Design review of a minibinder against a Eubacteriales Hpt domain

The starting design is a 65-residue minibinder that lays its first helix across the helices of its target, an Hpt domain-containing protein from Eubacteriales, and sets the edge of a three-stranded sheet alongside. All structures and binding effects described here are computed, not measured.

Target sequence: MNIKDVYTELGEDTELVLARFGGNASLLERFVRKFEDDPTYGNLMKSLEDKDYPEIERGAHTLKGVAANLGLNRLSKAAAAIVGAVREDKIDKIPEFSEAMSAEYGNVMKCIAGLDTSV

Starting design: NVKEITQEEVDGLFPVLVEPQYNIDEFAASGEILRYVFTDENGDRYLMEIFAEDGDAVFQTRKLN

Here is the predicted structure of the unmutated complex.
Amino acid sequence: MNIKDVYTELGEDTELVLARFGGNASLLERFVRKFEDDPTYGNLMKSLEDKDYPEIERGAHTLKGVAANLGLNRLSKAAAAIVGAVREDKIDKIPEFSEAMSAEYGNVMKCIAGLDTSV
Amino acid sequence: NVKEITQEEVDGLFPVLVEPQYNIDEFAASGEILRYVFTDENGDRYLMEIFAEDGDAVFQTRKLN
Repeated sequence: MNIKDVYTELGEDTELVLARFGGNASLLERFVRKFEDDPTYGNLMKSLEDKDYPEIERGAHTLKGVAANLGLNRLSKAAAAIVGAVREDKIDKIPEFSEAMSAEYGNVMKCIAGLDTSV
Repeated sequence: NVKEITQEEVDGLFPVLVEPQYNIDEFAASGEILRYVFTDENGDRYLMEIFAEDGDAVFQTRKLN
């Protein structure tokens, strides 16, 4: 799979994210591969485990922003729900929102791994 | 305030996208726009800008010719 196929499989707007990268698919792929190794998600999961709500808010906002800039809008919206829950003191909703975010992250990583497979 | 970077340095821009998201209140309050110019393997030049918008750090890249 190429980078455009990854975004199509994710159900995201490939042309919109390419425009953010100046139409440079190679640049987009480089950033997506950096995202694959980025510790933001792992750090957020640790904060969720520790119930460190200030760090949960910061980590979820970070993942929201990074995912949005990469055109990973489903993941970004899932992270945004956690940000909102912390800000609104709706702590009892965080386990549900965390589960949804983890599902979206898993789907993103599965599709990104497809960059290394034959078509 | 445009910083010219090499093609090899482009991967180093990913942390520049991440850190302002973590420190968004400080980044937004600064009013700063980060600007990087680089040339790709085809000789095409690009400008990448990173700035605060609506409580997020946003980046945009455009081809310069």

On the binder's first helix, F14 nestles among target F31, K34, F35, D38 and V66, while D11 forms a salt bridge with target R30. The third strand makes backbone hydrogen bonds to target R20, G22 and N69. Mutations are always in the binder, and each mutant is compared with its parent, the best design up to that point.

1. Y22->W + F59->D. Y22, on the first helix, hydrogen-bonds to target E55 and R58, and F59, on the third strand, lies against target R20, F21 and N69. Predicted affinity decreases, so the starting design remains the parent. W22 touches target R58, G59 and T62 without either hydrogen bond, and D59 gives up the packing against target R20 and F21. Either loss could be responsible.

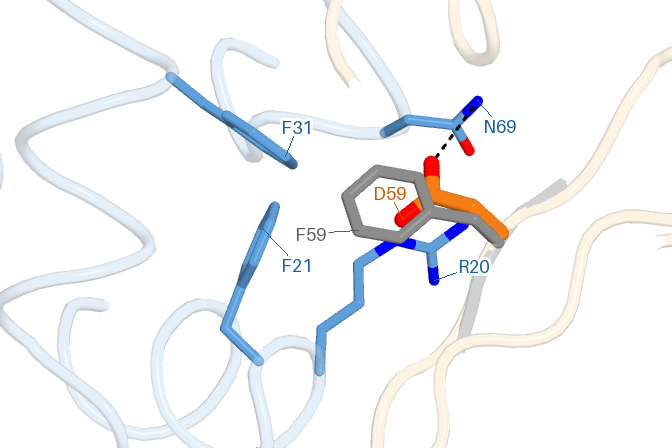
F59->D, with the old side chain in gray, the new one in orange, and target R20, F21, F31 and N69 in blue. The close-ups each come from a single predicted structure, whose polar contacts are dashed; only those that persist from model to model count as bonds in the text.

2. D11->E + F59->Y. D11 pairs with target R30 and touches target K34, while F59 covers target R20, F21 and N69. This mutant is predicted to bind worse. E11 keeps the salt bridge but leaves target K34, and Y59 shifts its packing from target R20 to F31. Both mutations are conservative, which suggests that at least one site is sensitive to added length.

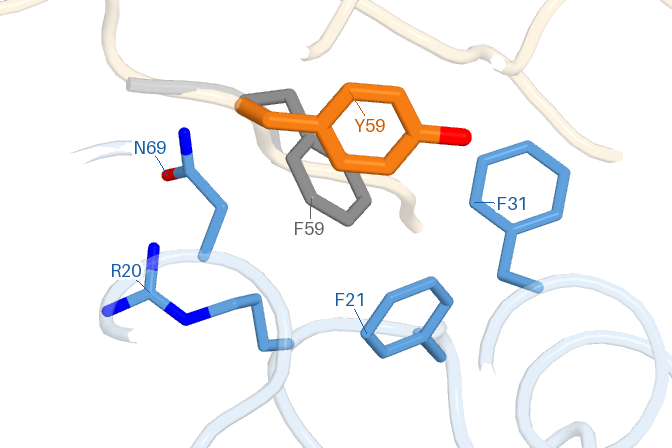
F59->Y beside target R20, F21, F31 and N69.

3. L17->I + V18->L + Q21->R. Along the first helix, L17 touches target N69, V18 touches target V66, and Q21 meets target H61, T62 and G65. Predicted affinity is lower. I17 moves to target F31 and L18 reaches target F31, V66, N69 and L70, but R21 finds no lasting partner. Losing the Q21 contacts may outweigh the broader hydrophobic coverage.

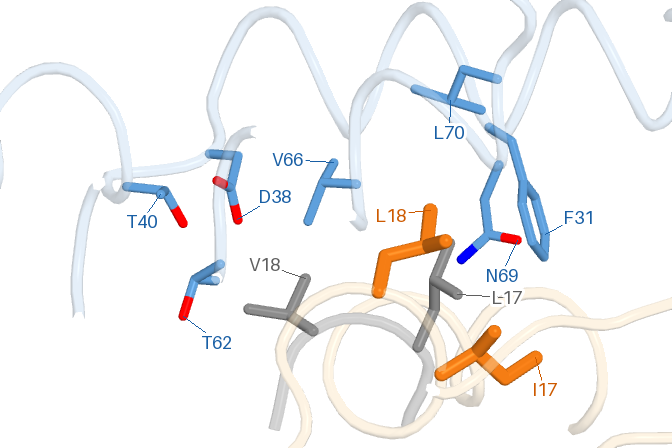
V18->L and L17->I, with target residues including F31, V66, N69 and L70.

4. L17->K + F59->I + R62->K. L17 and F59 both touch target N69, F59 also meets target R20 and F21, and R62 on the third strand grazes target G22. Predicted affinity decreases. K17 holds no contact, I59 keeps its backbone bonds but rests only against target N69, and K62 stays marginal. Reduced nonpolar contact at binder positions 17 and 59 is a plausible cause.

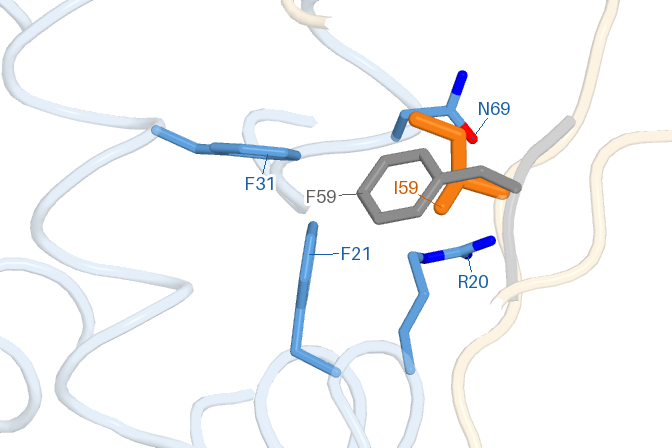
F59->I with target R20, F21, F31 and N69.

5. V10->W + I24->T. V10 on the first helix leans on target R30, and I24 on the second helix leans on target H61. The mutant is predicted to bind far worse. W10 reaches target L27 and F31, but T24 leaves target H61, and binder Q21 loses its backbone bond to that histidine. The bulky indole may displace the helix, or threonine may be too small and polar to replace isoleucine.

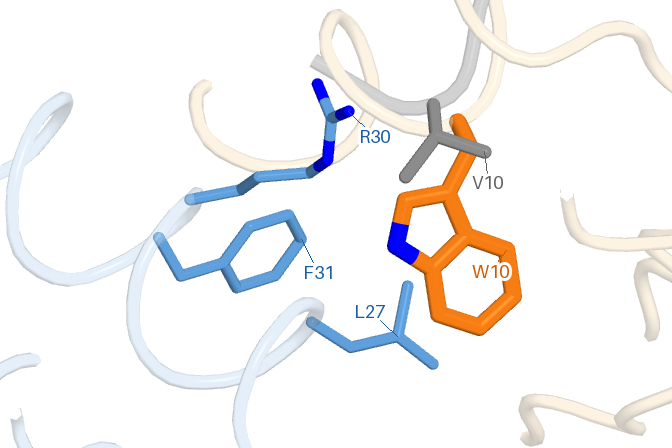
V10->W near target L27, R30 and F31.

6. D56->S + F59->A. On the third strand, D56 hydrogen-bonds to target H61 and forms a salt bridge with target K64, while F59 meets target R20, F21 and N69. Predicted affinity is about the same, and the parent stays. S56 only brushes the target, and A59 retains just a backbone bond to target N69. Neither original side chain appears essential, although opposing effects could be cancelling.

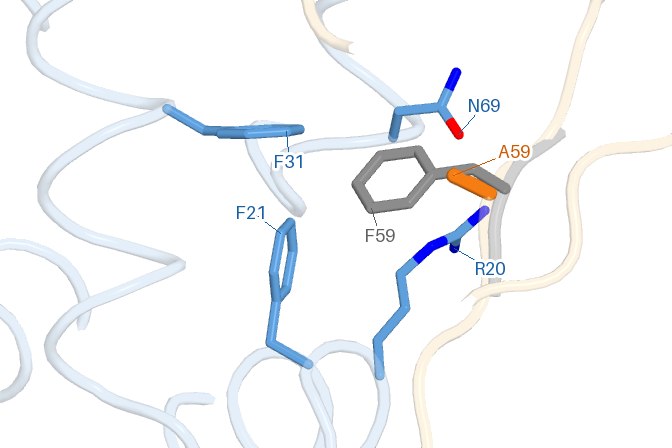
F59->A with target R20, F21, F31 and N69.

7. L17->Y + Y46->F. L17 contacts target N69, and Y46 on the second strand hydrogen-bonds to target N24. Predicted affinity is lower. Y17 has no stable contact, and F46 still touches target N24 but lacks the hydroxyl needed for the bond. The cost could come from either position.

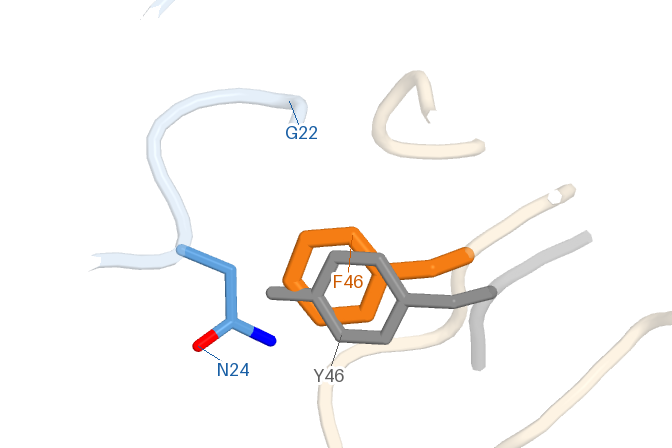
Y46->F beside target G22 and N24.

8. F14->L + I24->F + Y46->L. F14 occupies the site around target F31, F35 and V66, I24 touches target H61, and Y46 bonds to target N24. Predicted affinity decreases sharply. L14 reaches only target K34, F24 loses the histidine, and L46 cannot make the hydrogen bond. An underfilled aromatic site is a likely contributor, but the three losses cannot be separated.

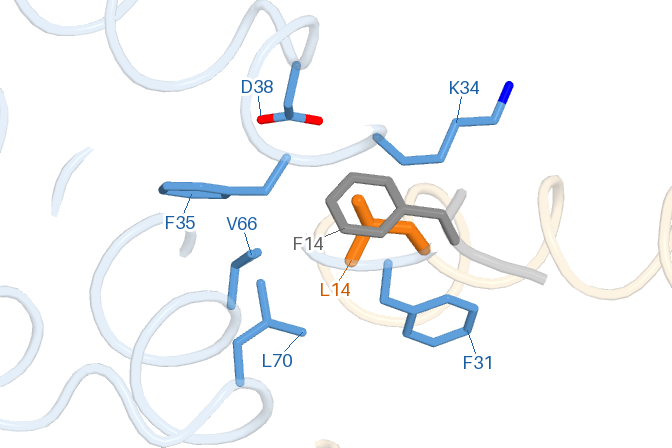
F14->L among target F31, K34, F35, D38, V66 and L70.

9. E32->K + F59->V. E32 lies in a loop with no regular target contact, and F59 lies against target R20, F21 and N69. Predicted affinity increases, and this mutant becomes the parent. V59 touches target R20 and N69, K32 stays free, and binder L17 and M48 gain contacts with target F31 and L27, respectively. A compact, strand-favoring valine may let the sheet settle better, though the loop's charge reversal could also contribute.

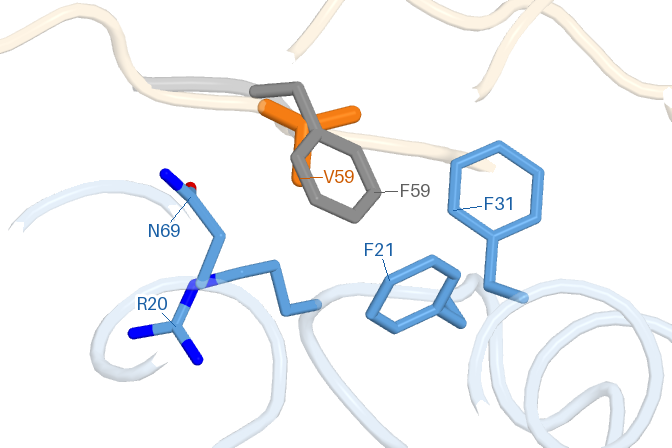
F59->V with target R20, F21, F31 and N69.

10. Q7->L + P20->L + Y22->R. All lie on the first helix, where Q7 makes a backbone bond to target R30, P20 has no persistent partner, and Y22 contacts target E55, R58 and T62. The mutant is predicted to bind better and is carried forward as the parent. L7 rests against target R30, R22 forms a salt bridge with target E55 despite the nearby positive charge of target R58, and binder Q21 gains hydrogen bonds to target H61. The new ion pair may help, as may removing a proline from the helix.

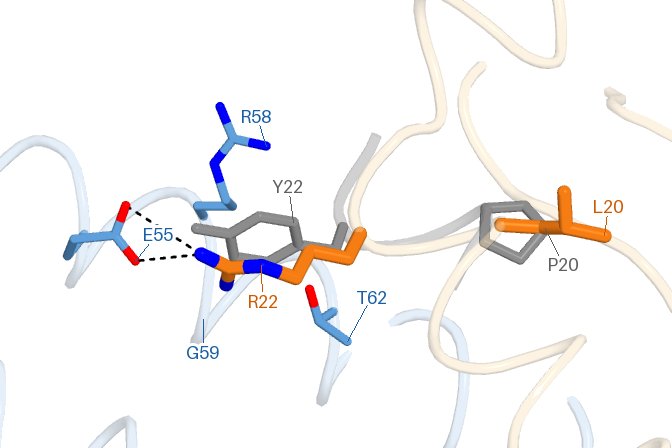
Y22->R and P20->L with target E55, R58, G59 and T62.

11. P15->A + Q21->M + V59->L. P15 on the first helix skims target K34, Q21 hydrogen-bonds to target H61, and V59 in this parent touches target R20, F21 and N69. Predicted affinity is essentially unchanged, so the parent is kept. A15 makes no contact, M21 lies along target H61, T62 and G65 without hydrogen bonds, and L59 meets target F21 and F31. Nonpolar contact may compensate for the lost bonds.

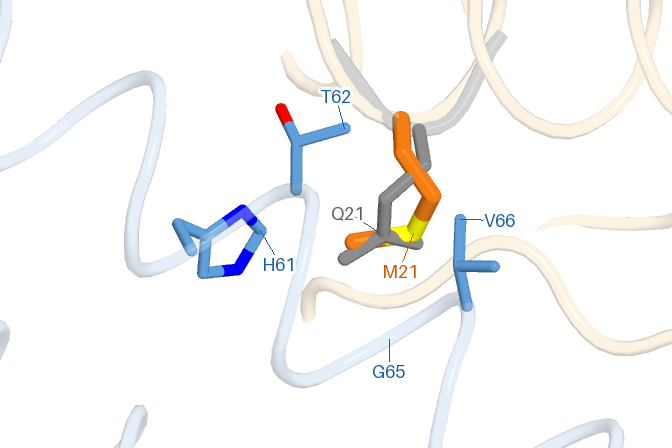
Q21->M beside target H61, T62, G65 and V66.

12. R22->M + M48->L. R22 pairs with target E55, and M48 on the second strand touches target L27 and F31. The mutant is predicted to bind about as well as the parent and is not adopted. M22 touches only target T62, and L48 keeps target F31. The salt bridge therefore seems dispensable, which cautions against crediting it alone for the gain in mutant 10.

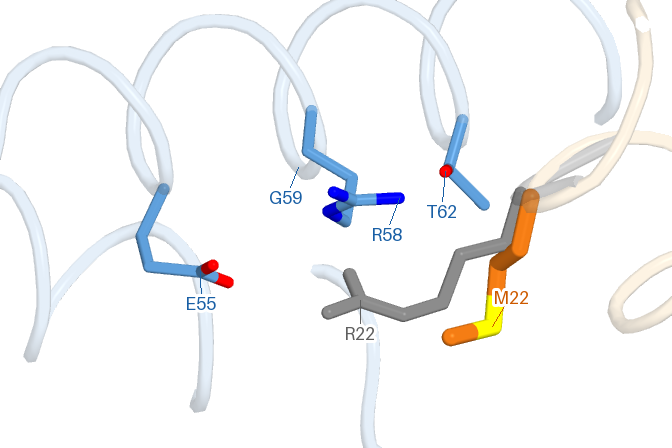
R22->M with target E55, R58, G59 and T62.

13. Q21->H + Y46->I + M48->R. Q21 bonds to target H61, Y46 bonds to target N24, and M48 covers target L27 and F31. Predicted affinity is much lower. H21 stays engaged and bonds to target N69, but I46 loses contact and R48 sits close to target R20. Binder V59 also loses its backbone bonds. Charge repulsion and lost hydrophobic contact may together pry the sheet away.

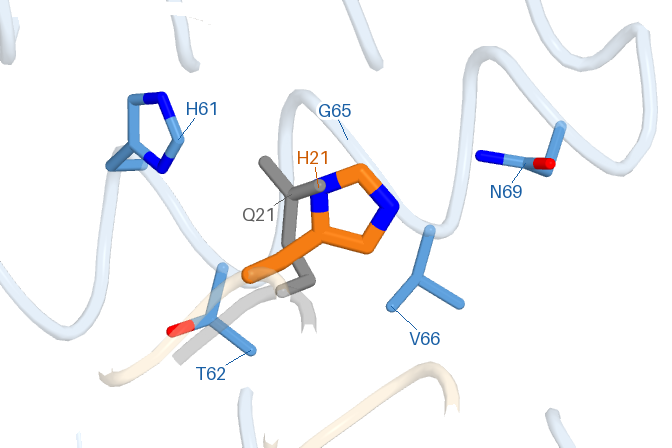
Q21->H with target H61, T62, G65, V66 and N69.

14. E8->P + D44->E. Neither E8, early in the first helix, nor D44, on the second strand, has a consistent target contact. Predicted affinity holds level, and the parent stands. The new residues also stay off the target, which probably explains the tolerance.

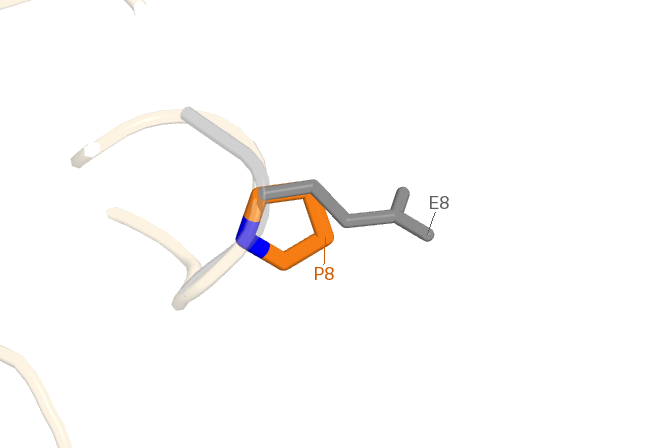
E8->P, with no target residue near enough to draw.

15. D11->Y + D56->Y. These aspartates form salt bridges with target R30 and K64, respectively. Predicted affinity decreases. Y11 spreads over target L27, R30 and F31, and Y56 over target K64, G65 and A68, but both ion pairs are gone. Since mutant 6 tolerates losing D56, the likelier causes are the missing charge at binder position 11 or the added bulk.

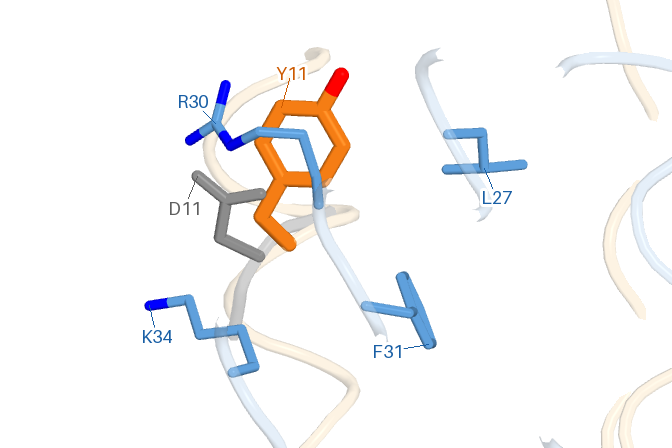
D11->Y near target L27, R30, F31 and K34.

16. P15->D + A57->V. P15 lightly contacts target K34, and A57 on the third strand makes a backbone bond to target N69. Predicted affinity shows no clear change, and neither mutation is kept. D15 gains a salt bridge with target K34, and V57 preserves the backbone bond. The new ion pair may do little more than repay the cost of shedding water.

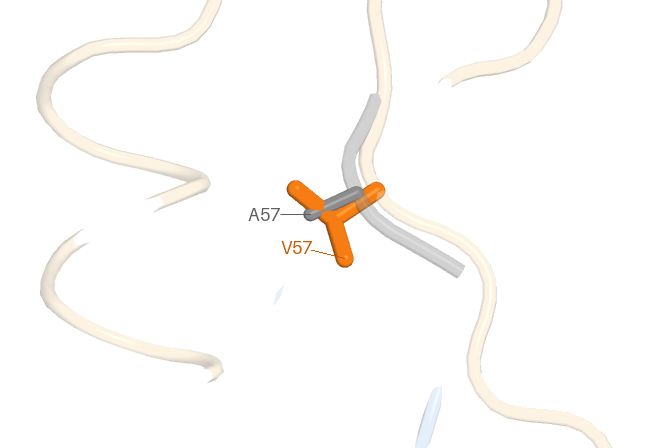
A57->V, with no target residue within drawing range.

17. L7->F + F14->R + R22->Y. L7 touches target R30, F14 fills the site by target F31, F35 and V66, and R22 pairs with target E55. This mutant is predicted to bind far worse. F7 stays on target R30, and Y22 touches only target R58. R14 gains a salt bridge with target D38 but loses target F35 and V66. Because mutant 12 tolerates losing R22, the loss of the F14 ring is the leading suspect.

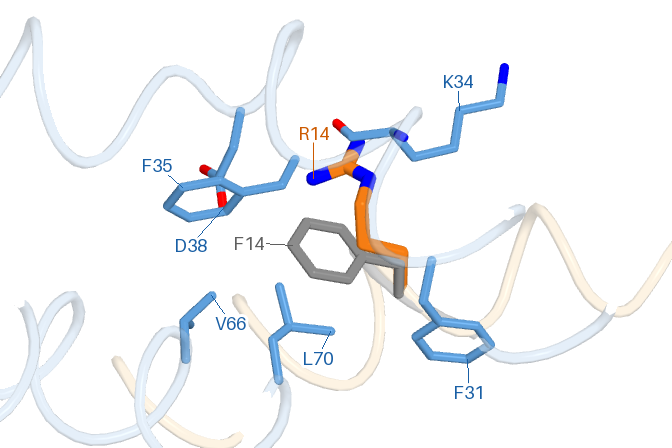
F14->R among target F31, K34, F35, D38, V66 and L70.

18. F14->K + I24->M. F14 contacts target F31, K34, F35, D38 and V66, and I24 rests on target H61. Predicted affinity decreases greatly. M24 keeps the histidine contact, whereas K14 reaches only target F31 and K34. A flexible, charged chain probably substitutes poorly for a ring in this largely hydrophobic site.

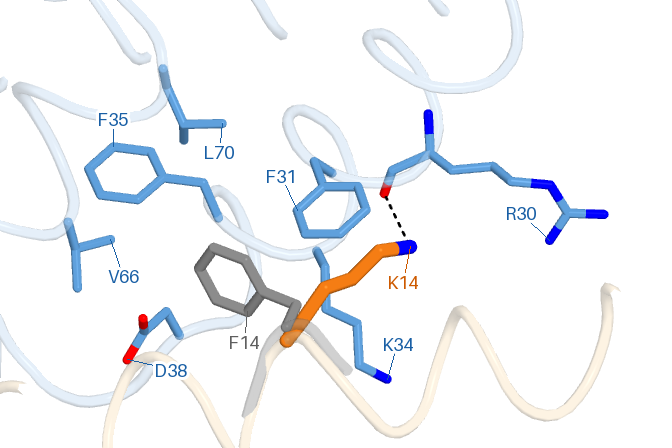
F14->K with target residues including F31, K34, F35, D38 and V66.

The best design is mutant 10, which carries Q7->L + P20->L + Y22->R + E32->K + F59->V. Its predicted affinity is far higher than that of the starting design, and its interface is modelled with confidence.

Final design: NVKEITLEEVDGLFPVLVELQRNIDEFAASGKILRYVFTDENGDRYLMEIFAEDGDAVVQTRKLN

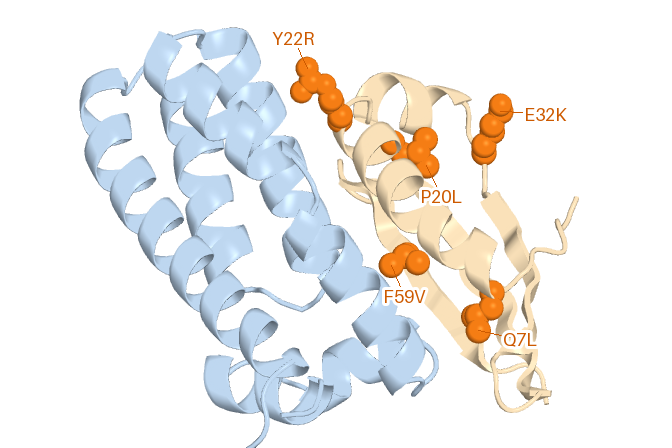
The final complex, with the target in pale blue, the binder in pale orange, and side chains that differ from the start as orange spheres.

The predictions favor phenylalanine at binder position 14, seated against target F31, F35 and V66. Every mutant that replaces it is predicted to bind far worse, though each carries other mutations too. With the same caveat, they favor keeping binder D11 opposite target R30, L17 beside target N69, I24 against target H61, and the hydroxyl of Y46 on target N24. Binder position 21 accepts glutamine or methionine along target H61, T62 and G65, and position 48 suits a nonpolar methionine or leucine next to target F31.

The third strand seems to rely more on backbone bonds than on large side chains. Valine at binder position 59 belongs to the best design, while alanine and leucine appear in neutral mutants. Leucines at binder positions 7 and 20 accompany a predicted gain, and salt bridges from positions 15, 22 and 56 look optional. The predictions argue against a smaller or charged residue at binder position 14, a positive charge at position 48 near target R20, and bulky aromatics at positions 10 and 11, even when these touch more of the target.